# Side-chain changes in a minibinder against a DUF882 protein

A tryptophan on a short helix is the most distinctive residue of this site on a DUF882 domain-containing protein from Thermodesulfobacteriota. A loop follows it, and further along the site lies a helix that mixes acidic and hydrophobic side chains.

Target sequence: MAPALWNPKRSSHNQNRRHFLKTSLLALAGTVLPTSVWAYAGKTPSVRSLSFFHEHTREKLTVNYYKYGVYSRKALKKINYILRDHRSGDIHHMDTDLLDLLYVISRDLDTPGPFHIISGYRSPSTNSLLRKKSTGVAKSSYHMVGKAIDVSLPSIRLDKLRKTAVRLEAGGVGYYPQSEFVHVDIGPVRHW

Starting minibinder, 63 residues: VKLPFKIRLLSRELLEWGFRELKERGDSSPAAIEAVYAGLKQFLINNGYSEEQAEEAVRQARQ

The predicted pose of the binder on its target:
């Protein structure tokens, strides 16, 4: 691998390569990128972090929930806890796709957060109760399956948070300026 | 074909890191730049994405 791959003369221009692995890359060892190394190992060098403040419970959390290709079970348990239904106390698995979406939103907004949580997981009983108080609460909410969250970022205008989430085309986005939050989910791409 | 969000996130992380490494080395050669894109493609294939998805990710990134 190394002798063949870092040989510039073997860095082939011929384009029949579908998996041009461990050969005609590139260059001498000093020019082989770390990118090539983790491409072979199937790992990324990224660390993903989230920070939360829960508006109702006043709880705070900052965790590295993903490191080098692996979601931390310990960090995910802490996230599931702070995002629990604060009315019923029920804890539910929060989908890592939702967490990754929040992470990208915070990166695009160049803010470490915290995300202020208005609502995370909703138990069926809590969702039913909220539907009695408002016609705007869905009968089958993505909150009930750990795939939605209602959040704000206090240092960021709410409409900027909304636009950033909409631009990602990664799920549903709901705009609630009177209640000062944005709904984000990982369902079908849509916004309201 | 629209790419899944996970591919878009992975691609972004890998390319940011790869181009940062080139910048820190002072290497702007075409060969080094192509190595970053080839690494992205190979990573996605090794992680179970189709060749079509991996090629689309590279195409969108070259925009």
């Amino acid at each position: 691998m190394a002798p063949a791959l870092w040989n510039p003369k073997r860095s082939s221009h011929n384009q029949n390569r579908r998996h041009f692995l461990k050969t005609s890359l590139l260059a001498l060892a000093g020019t082989v990128l770390p990118t090539s190394v983790w491409a072979y190992a199937g790992k990324t060098p990224s660390v993903r972090s989230l920070s939360f403040f829960h508006e109702h419970t006043r709880e705070k959390l900052t965790v590295n929930y993903y490191k080098y290709g692996v979601y931390s079970r310990k960090a995910l348990k802490k996230i599931n806890y702070i995002l629990r239904d604060h009315r019923s106390g029920d804890i539910h698995h929060m989908d890592t796709d939702l967490l990754d979406l929040l992470y990208v939103i915070s990166r695009d907004l160049d803010t470490p957060g915290p995300f202020h949580i208005i609502s995370g997981y909703r138990s069926p009983s809590t969702n039913s109760l909220l539907r009695k108080k408002s016609t705007g609460v869905a009968k089958s909410s993505y909150h009930m399956v750990g795939k939605a969250i209602d959040v704000s970022l206090p240092s960021i205008r709410l409409d900027k948070l909304r636009k950033t989430a909409v631009r990602l085309e990664a799920g549903g986005v709901g705009y609630y300026p009177q209640s000062e939050f944005v709904h984000v989910d990982i369902g079908p791409v849509r916004h309201w | 074909v629209k790419l899944p969000f996970k591919i878009r996130l992975l691609s972004r992380e890998l390319l940011e890191w790869g181009f940062r490494e080139l910048k820190e080395r002072g290497d702007s050669s075409p060969a080094a730049i192509e190595a970053v894109y080839a690494g992205l493609k190979q990573f996605l294939i090794n992680n179970g994405y189709s060749e079509e998805q991996a090629e689309e990710a590279v195409r969108q990134a070259r925009q």

The binder's first helix supplies most of the starting interface. Its Phe5 and Leu9 rest against the target helix bearing Asp100 and Val104, while its Lys6, Arg12 and Glu13 form salt bridges with target Asp97, Asp108 and Arg48, respectively. From the binder's second helix, Phe43 meets the target's tryptophan, Trp38, and the adjoining loop.

Each step alters the working design, meaning the best binder so far. All structures and binding effects described here are computed, and experiments might tell a different story.

## The two binder helices against the site

The first step puts leucine in place of Trp17, on the first helix, and computed binding goes down. The tryptophan lies against target Pro45. Leucine reaches both Pro45 and Thr44, but the binder shifts and its Lys2 loses a salt bridge to target Glu169. A broad ring may suit the proline better than a small branched side chain does, and Trp17 stays.

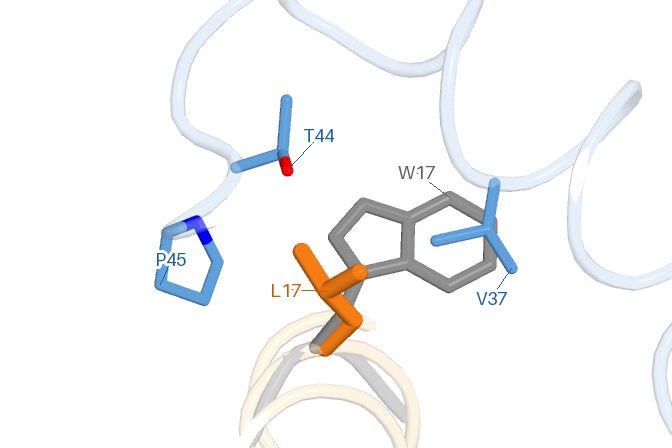
Leucine (orange) in place of Trp17 (gray), with target Val37, Thr44 and Pro45 in blue and the old binder laid onto the new pose. Only one of the repeated predictions is pictured each time, with dashes for its possible hydrogen bonds; a bond that most other predictions lack is treated as absent in the text.

Glutamate in place of Lys6 is predicted to diminish binding sharply. The lysine, early in the first helix, pairs with target Asp97, whereas the glutamate variant cannot be placed on the target with confidence. Reversing the charge probably turns attraction into repulsion at this acidic patch.

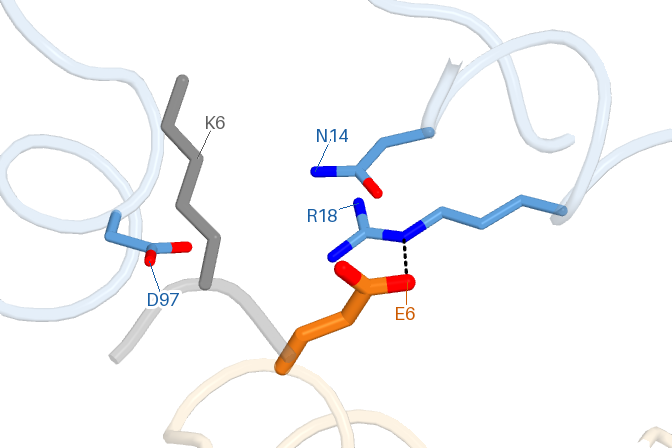
Glutamate in place of Lys6, shown with target Asn14, Arg18 and Asp97.

With threonine in place of Leu9 and tyrosine in place of Phe43, the modelled interaction gets much weaker. Leu9 ordinarily sits among target Arg48, Asp100 and Val104, and Phe43 covers target Trp38 and the loop from Gly42 to Thr44. No reliable arrangement emerges for the variant. Both changes bring a hydroxyl to a nonpolar side chain, but this step cannot apportion the damage. The starting sequence remains the working design.

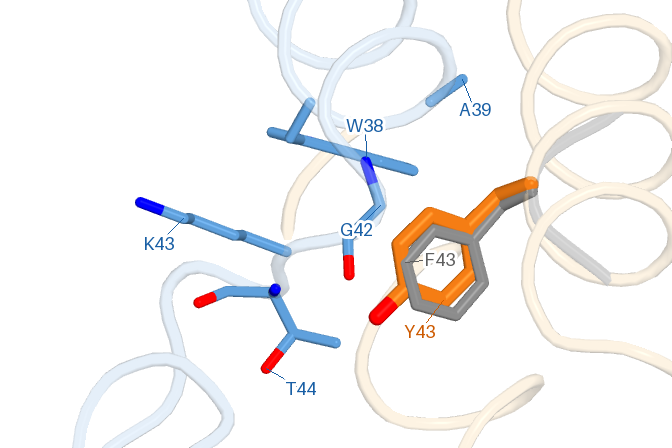
Tyrosine in place of Phe43, overlaid on the earlier pose beside target Trp38, Ala39 and Gly42 to Thr44.

Methionine in place of Leu22, late in the first helix, is expected to help. Leucine contacts target Leu33, while methionine only grazes target Leu26, so the local contacts do not explain the gain. The benefit may come from the accompanying shift, which brings binder Glu13 against target Thr44. Met22 is carried forward.

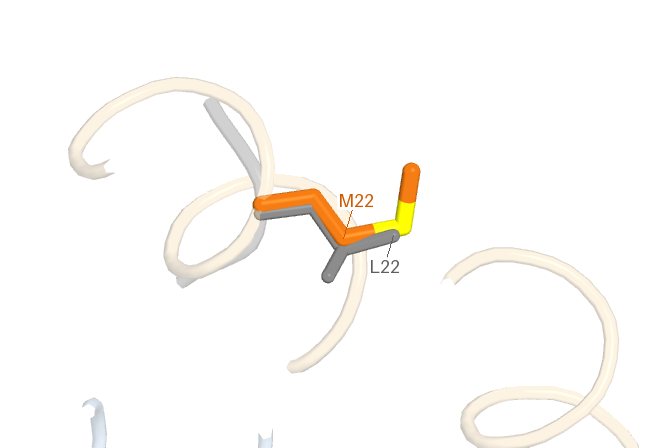
Methionine in place of Leu22, with the old binder laid onto the new pose and no target residue near enough to draw.

## Around target Arg48 and the neighbouring loop

Computed binding goes down with aspartate in place of Glu13, midway along the first helix. In the working design, glutamate forms a salt bridge with target Arg48, hydrogen-bonds to Thr44 and lies against Thr44 and Ser46. Aspartate keeps all of this and adds a hydrogen bond to Ser46, so the contacts alone do not account for the loss. Its shorter reach may draw the binder into a less favorable position.

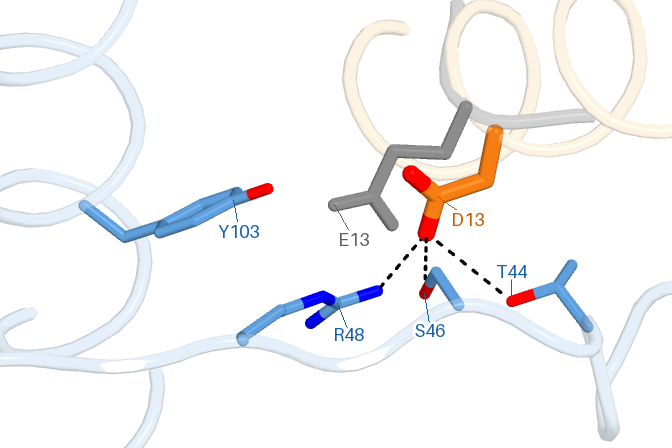
Aspartate in place of Glu13, with target Thr44, Ser46, Arg48 and Tyr103.

Valine in place of Arg8, together with histidine in place of Leu40, is expected to hurt. From the first helix, arginine donates a hydrogen bond to the backbone of target Leu168, whereas valine makes no lasting contact. On the second helix, Leu40 has no stable partner and histidine merely brushes target Thr35. The lost hydrogen bond is a plausible cause, although neither change is tested alone. Neither is kept.

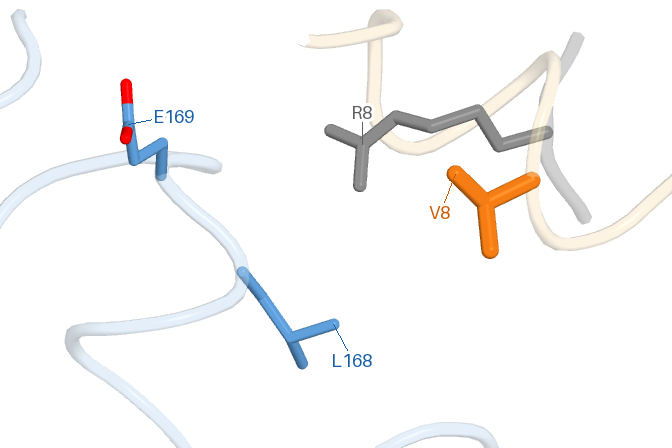
Valine in place of Arg8, with target Leu168 and Glu169.

The next step sets alanine in place of Glu13 and glutamate in place of Trp17, and computed binding goes down steeply. The variant has no dependable position on the target. Alanine cannot pair with target Arg48, and glutamate offers a charge where a ring lay against target Pro45. Either loss, or both, could loosen the hold on this region.

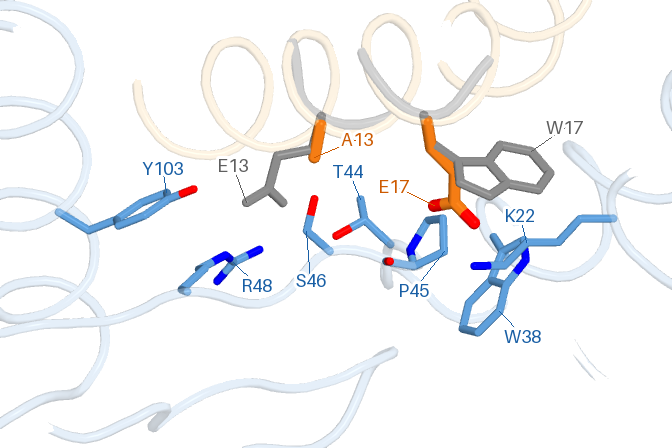
Alanine in place of Glu13 and glutamate in place of Trp17, overlaid on the earlier pose with target Trp38, Thr44, Pro45, Ser46 and Arg48.

Proline in place of Glu24 and leucine in place of Phe43 leave predicted binding about level. Binder position 24, late in the first helix, has no steady contact before or after. Phe43 by now rests only on target Ala39, while leucine also reaches Gly42, Lys43 and Thr44. Binder Gln42 and Asn46 engage target Ala39 too, but binder Leu14 leaves target Thr44. Proline's tendency to disturb helices may offset any gain, and the working design is unchanged.

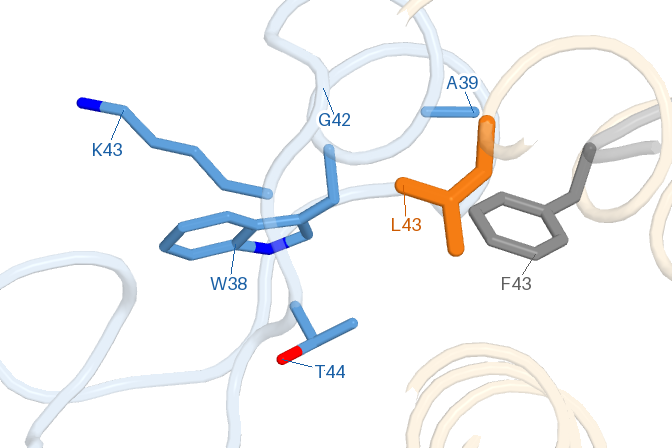
Leucine in place of Phe43, with target Trp38, Ala39 and Gly42 to Thr44.

The modelled interaction gets far weaker with asparagine in place of Glu13. Glutamate ties the binder to target Thr44, Ser46 and Arg48, but the amide yields no trustworthy complex. Aspartate is similar in size to asparagine and costs less, which suggests that negative charge opposite Arg48 matters even more than length.

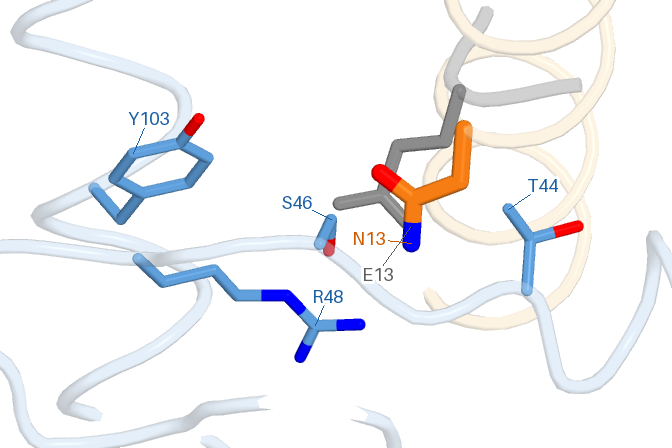
Asparagine in place of Glu13, with target Thr44, Ser46, Arg48 and Tyr103.

Glutamate in place of Leu9 is expected to hurt severely. In the working design this leucine nestles among target Arg48, Asp100, Tyr103 and Val104, and with glutamate the binder's placement becomes uncertain. Although Arg48 might seem a willing partner, a carboxylate here would probably have to shed water and sit close to Asp100.

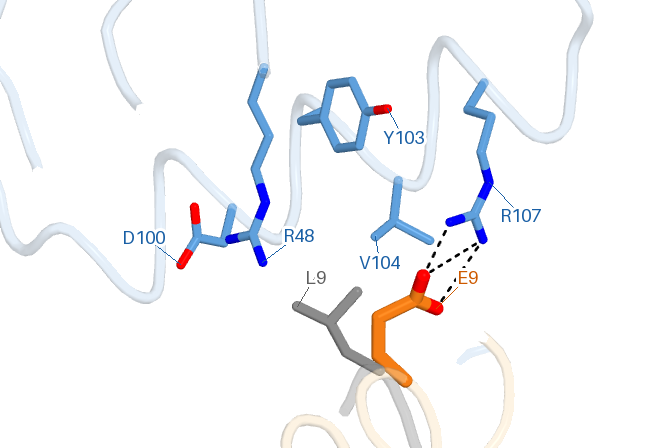
Glutamate in place of Leu9, with target Arg48, Asp100, Tyr103, Val104 and Arg107.

## The target's Trp38 helix and the edges of the site

Tyrosine in place of Phe43, this time alone, is predicted to diminish binding. The ring moves from target Ala39 to Trp38, and binder Glu13 loses its hydrogen bond and packing with target Thr44. The added hydroxyl may be hard to accommodate without displacing the binder. The loss is milder than when threonine also replaces Leu9, hinting that the threonine contributes there, though the backgrounds differ at binder position 22.

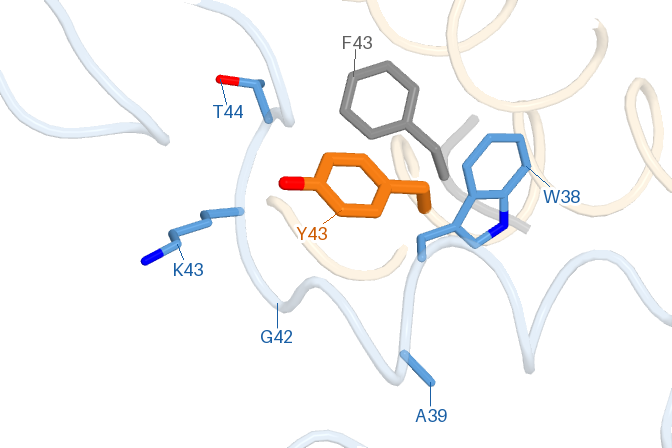
Tyrosine in place of Phe43, with target Trp38, Ala39 and Gly42 to Thr44.

With asparagine in place of Arg25, computed binding holds roughly steady. At this far end of the first helix, arginine only skims target Leu26, and asparagine finds no regular partner. There seems to be little to lose here, and the working design retains Arg25.

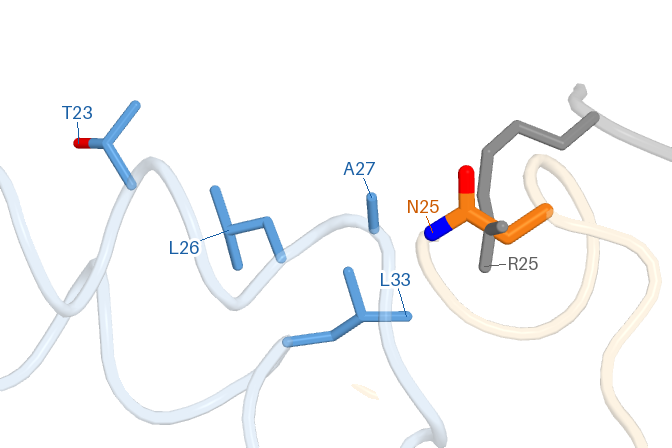
Asparagine in place of Arg25, with target Thr23, Leu26, Ala27 and Leu33.

Phenylalanine in place of Leu14, in the middle of the first helix, is predicted to boost binding. Leucine touches target Thr44, whereas the ring spans Thr35, Ala39 and Thr44. As the binder adjusts, its Trp17 meets target Trp38 and its Phe43 meets target Gly42, while its Leu10 and Glu13 leave Thr44. The larger, flatter side chain appears to fill the space between the target's short helix and loop. Phe14 joins the working design.

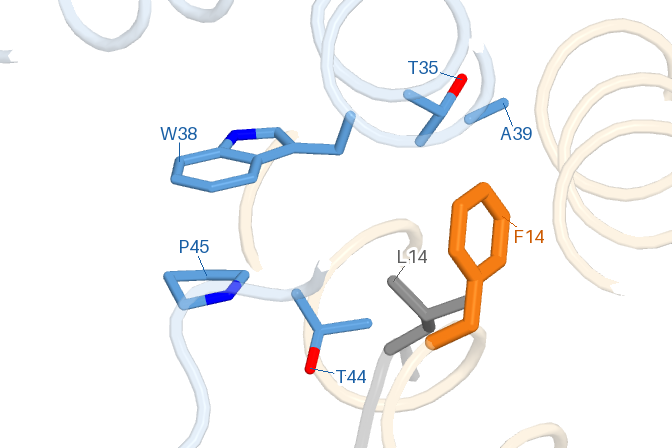
Phenylalanine in place of Leu14, with target Thr35, Trp38, Ala39, Thr44 and Pro45.

Methionine in place of Ile7 and phenylalanine in place of Glu16 arrive together on the first helix, and the modelled interaction gets stronger. Neither residue at binder position 7 engages the target steadily. Glu16 has only a glancing contact with target Arg107 by this stage, while phenylalanine settles against target Pro8. Binder Phe14 also gains target Trp38, and binder Lys6 moves clear of the like-charged target Arg48. Ring-on-proline packing is an appealing explanation, but the two changes are not separated. Both are carried forward.

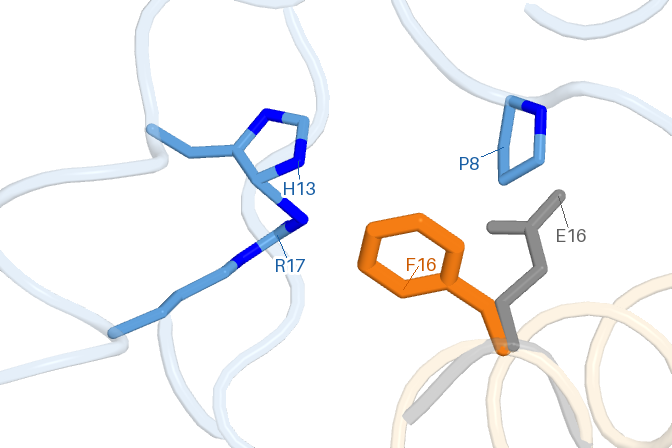
Phenylalanine in place of Glu16, with target Pro8, His13 and Arg17 and the old binder laid onto the new pose.

## The contact face of the binder's first helix

Isoleucine in place of Lys6 makes the modelled interaction weaker. Lysine now forms salt bridges with target Asp97 and Asp100. Isoleucine instead leans on target Arg48 and Asp100, with the binder in a different orientation. Nonpolar contact apparently cannot make up for the charge pairing, so Lys6 stays.

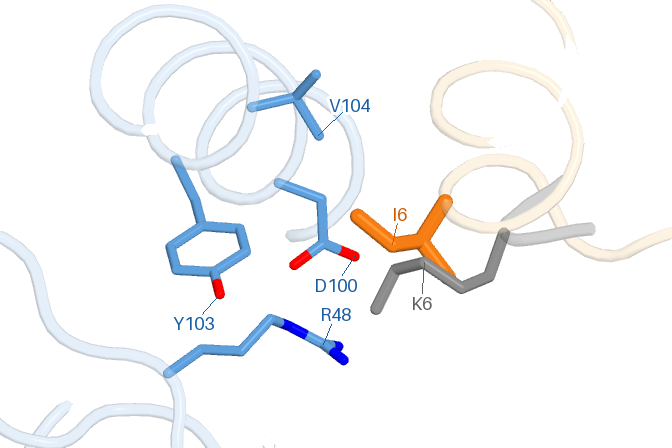
Isoleucine in place of Lys6, with target Arg48, Asp100, Tyr103 and Val104 and the old binder laid onto the new pose.

Leucine in place of Glu13 is predicted to diminish binding greatly. The salt bridge to target Arg48 and the contact with target Ser46 disappear, and the binder docks differently, with leucine against target Tyr103 and Arg107. As the other uncharged replacements also suggest, the carboxylate seems to hold the helix in register.

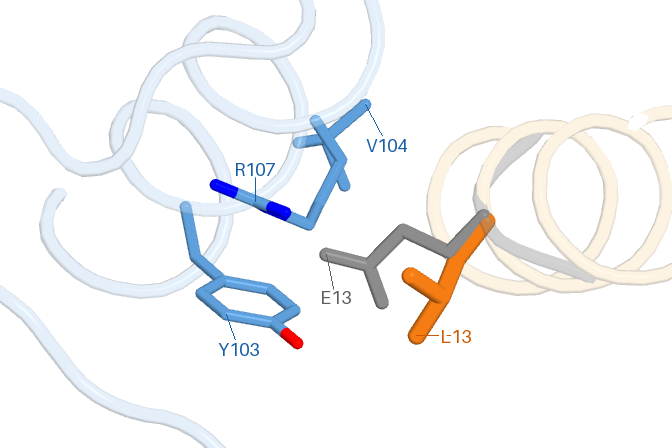
Leucine in place of Glu13, with target Tyr103, Val104 and Arg107 and the old binder laid onto the new pose.

With methionine in place of Phe14, computed binding goes down a long way. Phenylalanine contacts target Thr35, Trp38, Ala39 and Thr44, of which methionine keeps only Trp38. Distant packing also lapses, including that of binder Lys2 with target Glu169 and binder Arg25 with target Leu33. Since both leucine and methionine fare worse than the ring, shape probably matters beyond hydrophobicity. The working design keeps Phe14.

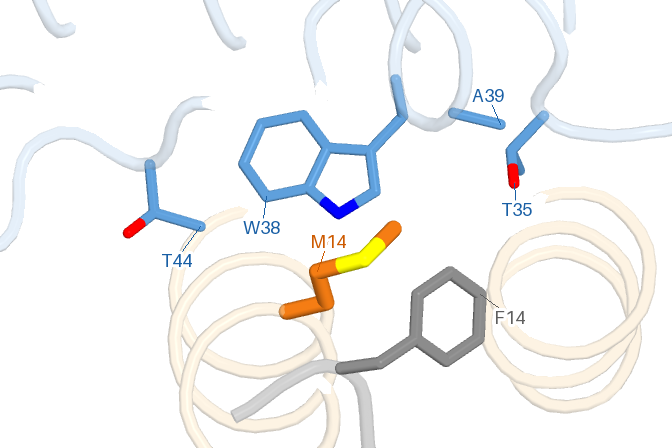
Methionine in place of Phe14, with target Thr35, Trp38, Ala39 and Thr44.

Phenylalanine in place of Lys6 is expected to hurt. The salt bridges to target Asp97 and Asp100 give way to a different binding arrangement, in which the ring lies among target Pro45, Arg48, Asp100, Tyr103 and Val104. Even this broad packing falls short. Lysine outperforms both nonpolar replacements, and glutamate brings the largest loss, a pattern consistent with a preference for positive charge.

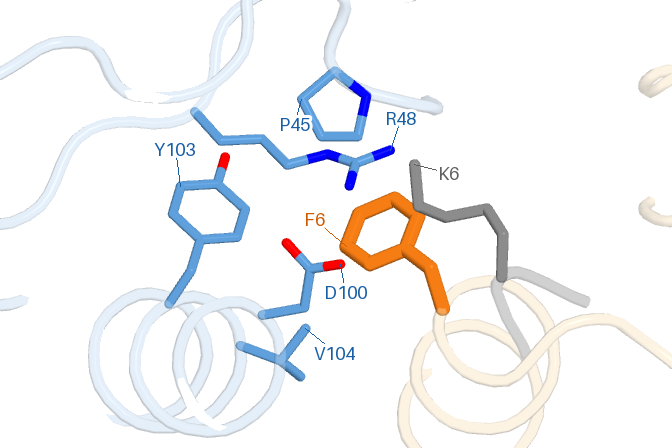
Phenylalanine in place of Lys6, with target Pro45, Arg48, Asp100, Tyr103 and Val104 and the old binder laid onto the new pose.

## The interface as a whole

The best design carries methionine in place of Ile7, phenylalanine in place of Leu14, phenylalanine in place of Glu16 and methionine in place of Leu22. Its predicted binding is far better than that of the starting design, and its interface is modelled with confidence.

Final sequence: VKLPFKMRLLSREFLFWGFREMKERGDSSPAAIEAVYAGLKQFLINNGYSEEQAEEAVRQARQ

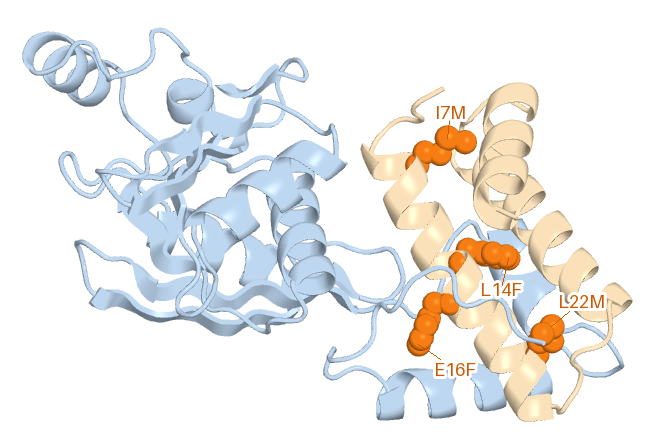
The final complex, with the target pale blue, the binder pale orange and the side chains that differ from the start as orange spheres.

The predictions favor a binder whose first helix matches the target's charges, with lysine at position 6 facing target Asp97 and Asp100, and glutamate at position 13 facing target Arg48. Between them they favor leucine at binder position 9, against target Val104. Binder Arg8, which bonds to the target backbone, seems worth keeping on the evidence of a paired change. Binder Phe5 and Arg12 also hold their contacts in the final design but are never varied.

Around target Trp38 and its loop, the predictions favor large rings, namely phenylalanine at binder position 14 and tryptophan at 17. Binder position 43 suits phenylalanine and may accept leucine, while tyrosine does less well. The binder's Phe16 and Met7 are supported only as a pair, and its Met22 is expected to help without an evident contact of its own.

The changes to avoid are those that remove or reverse the charge at binder position 6, shorten or neutralize the acid at 13, put an acid at 9, or trade the rings at 14 and 17 for aliphatic side chains. In these models, new packing at positions 6 and 13 does not repay the loss of a well-placed salt bridge.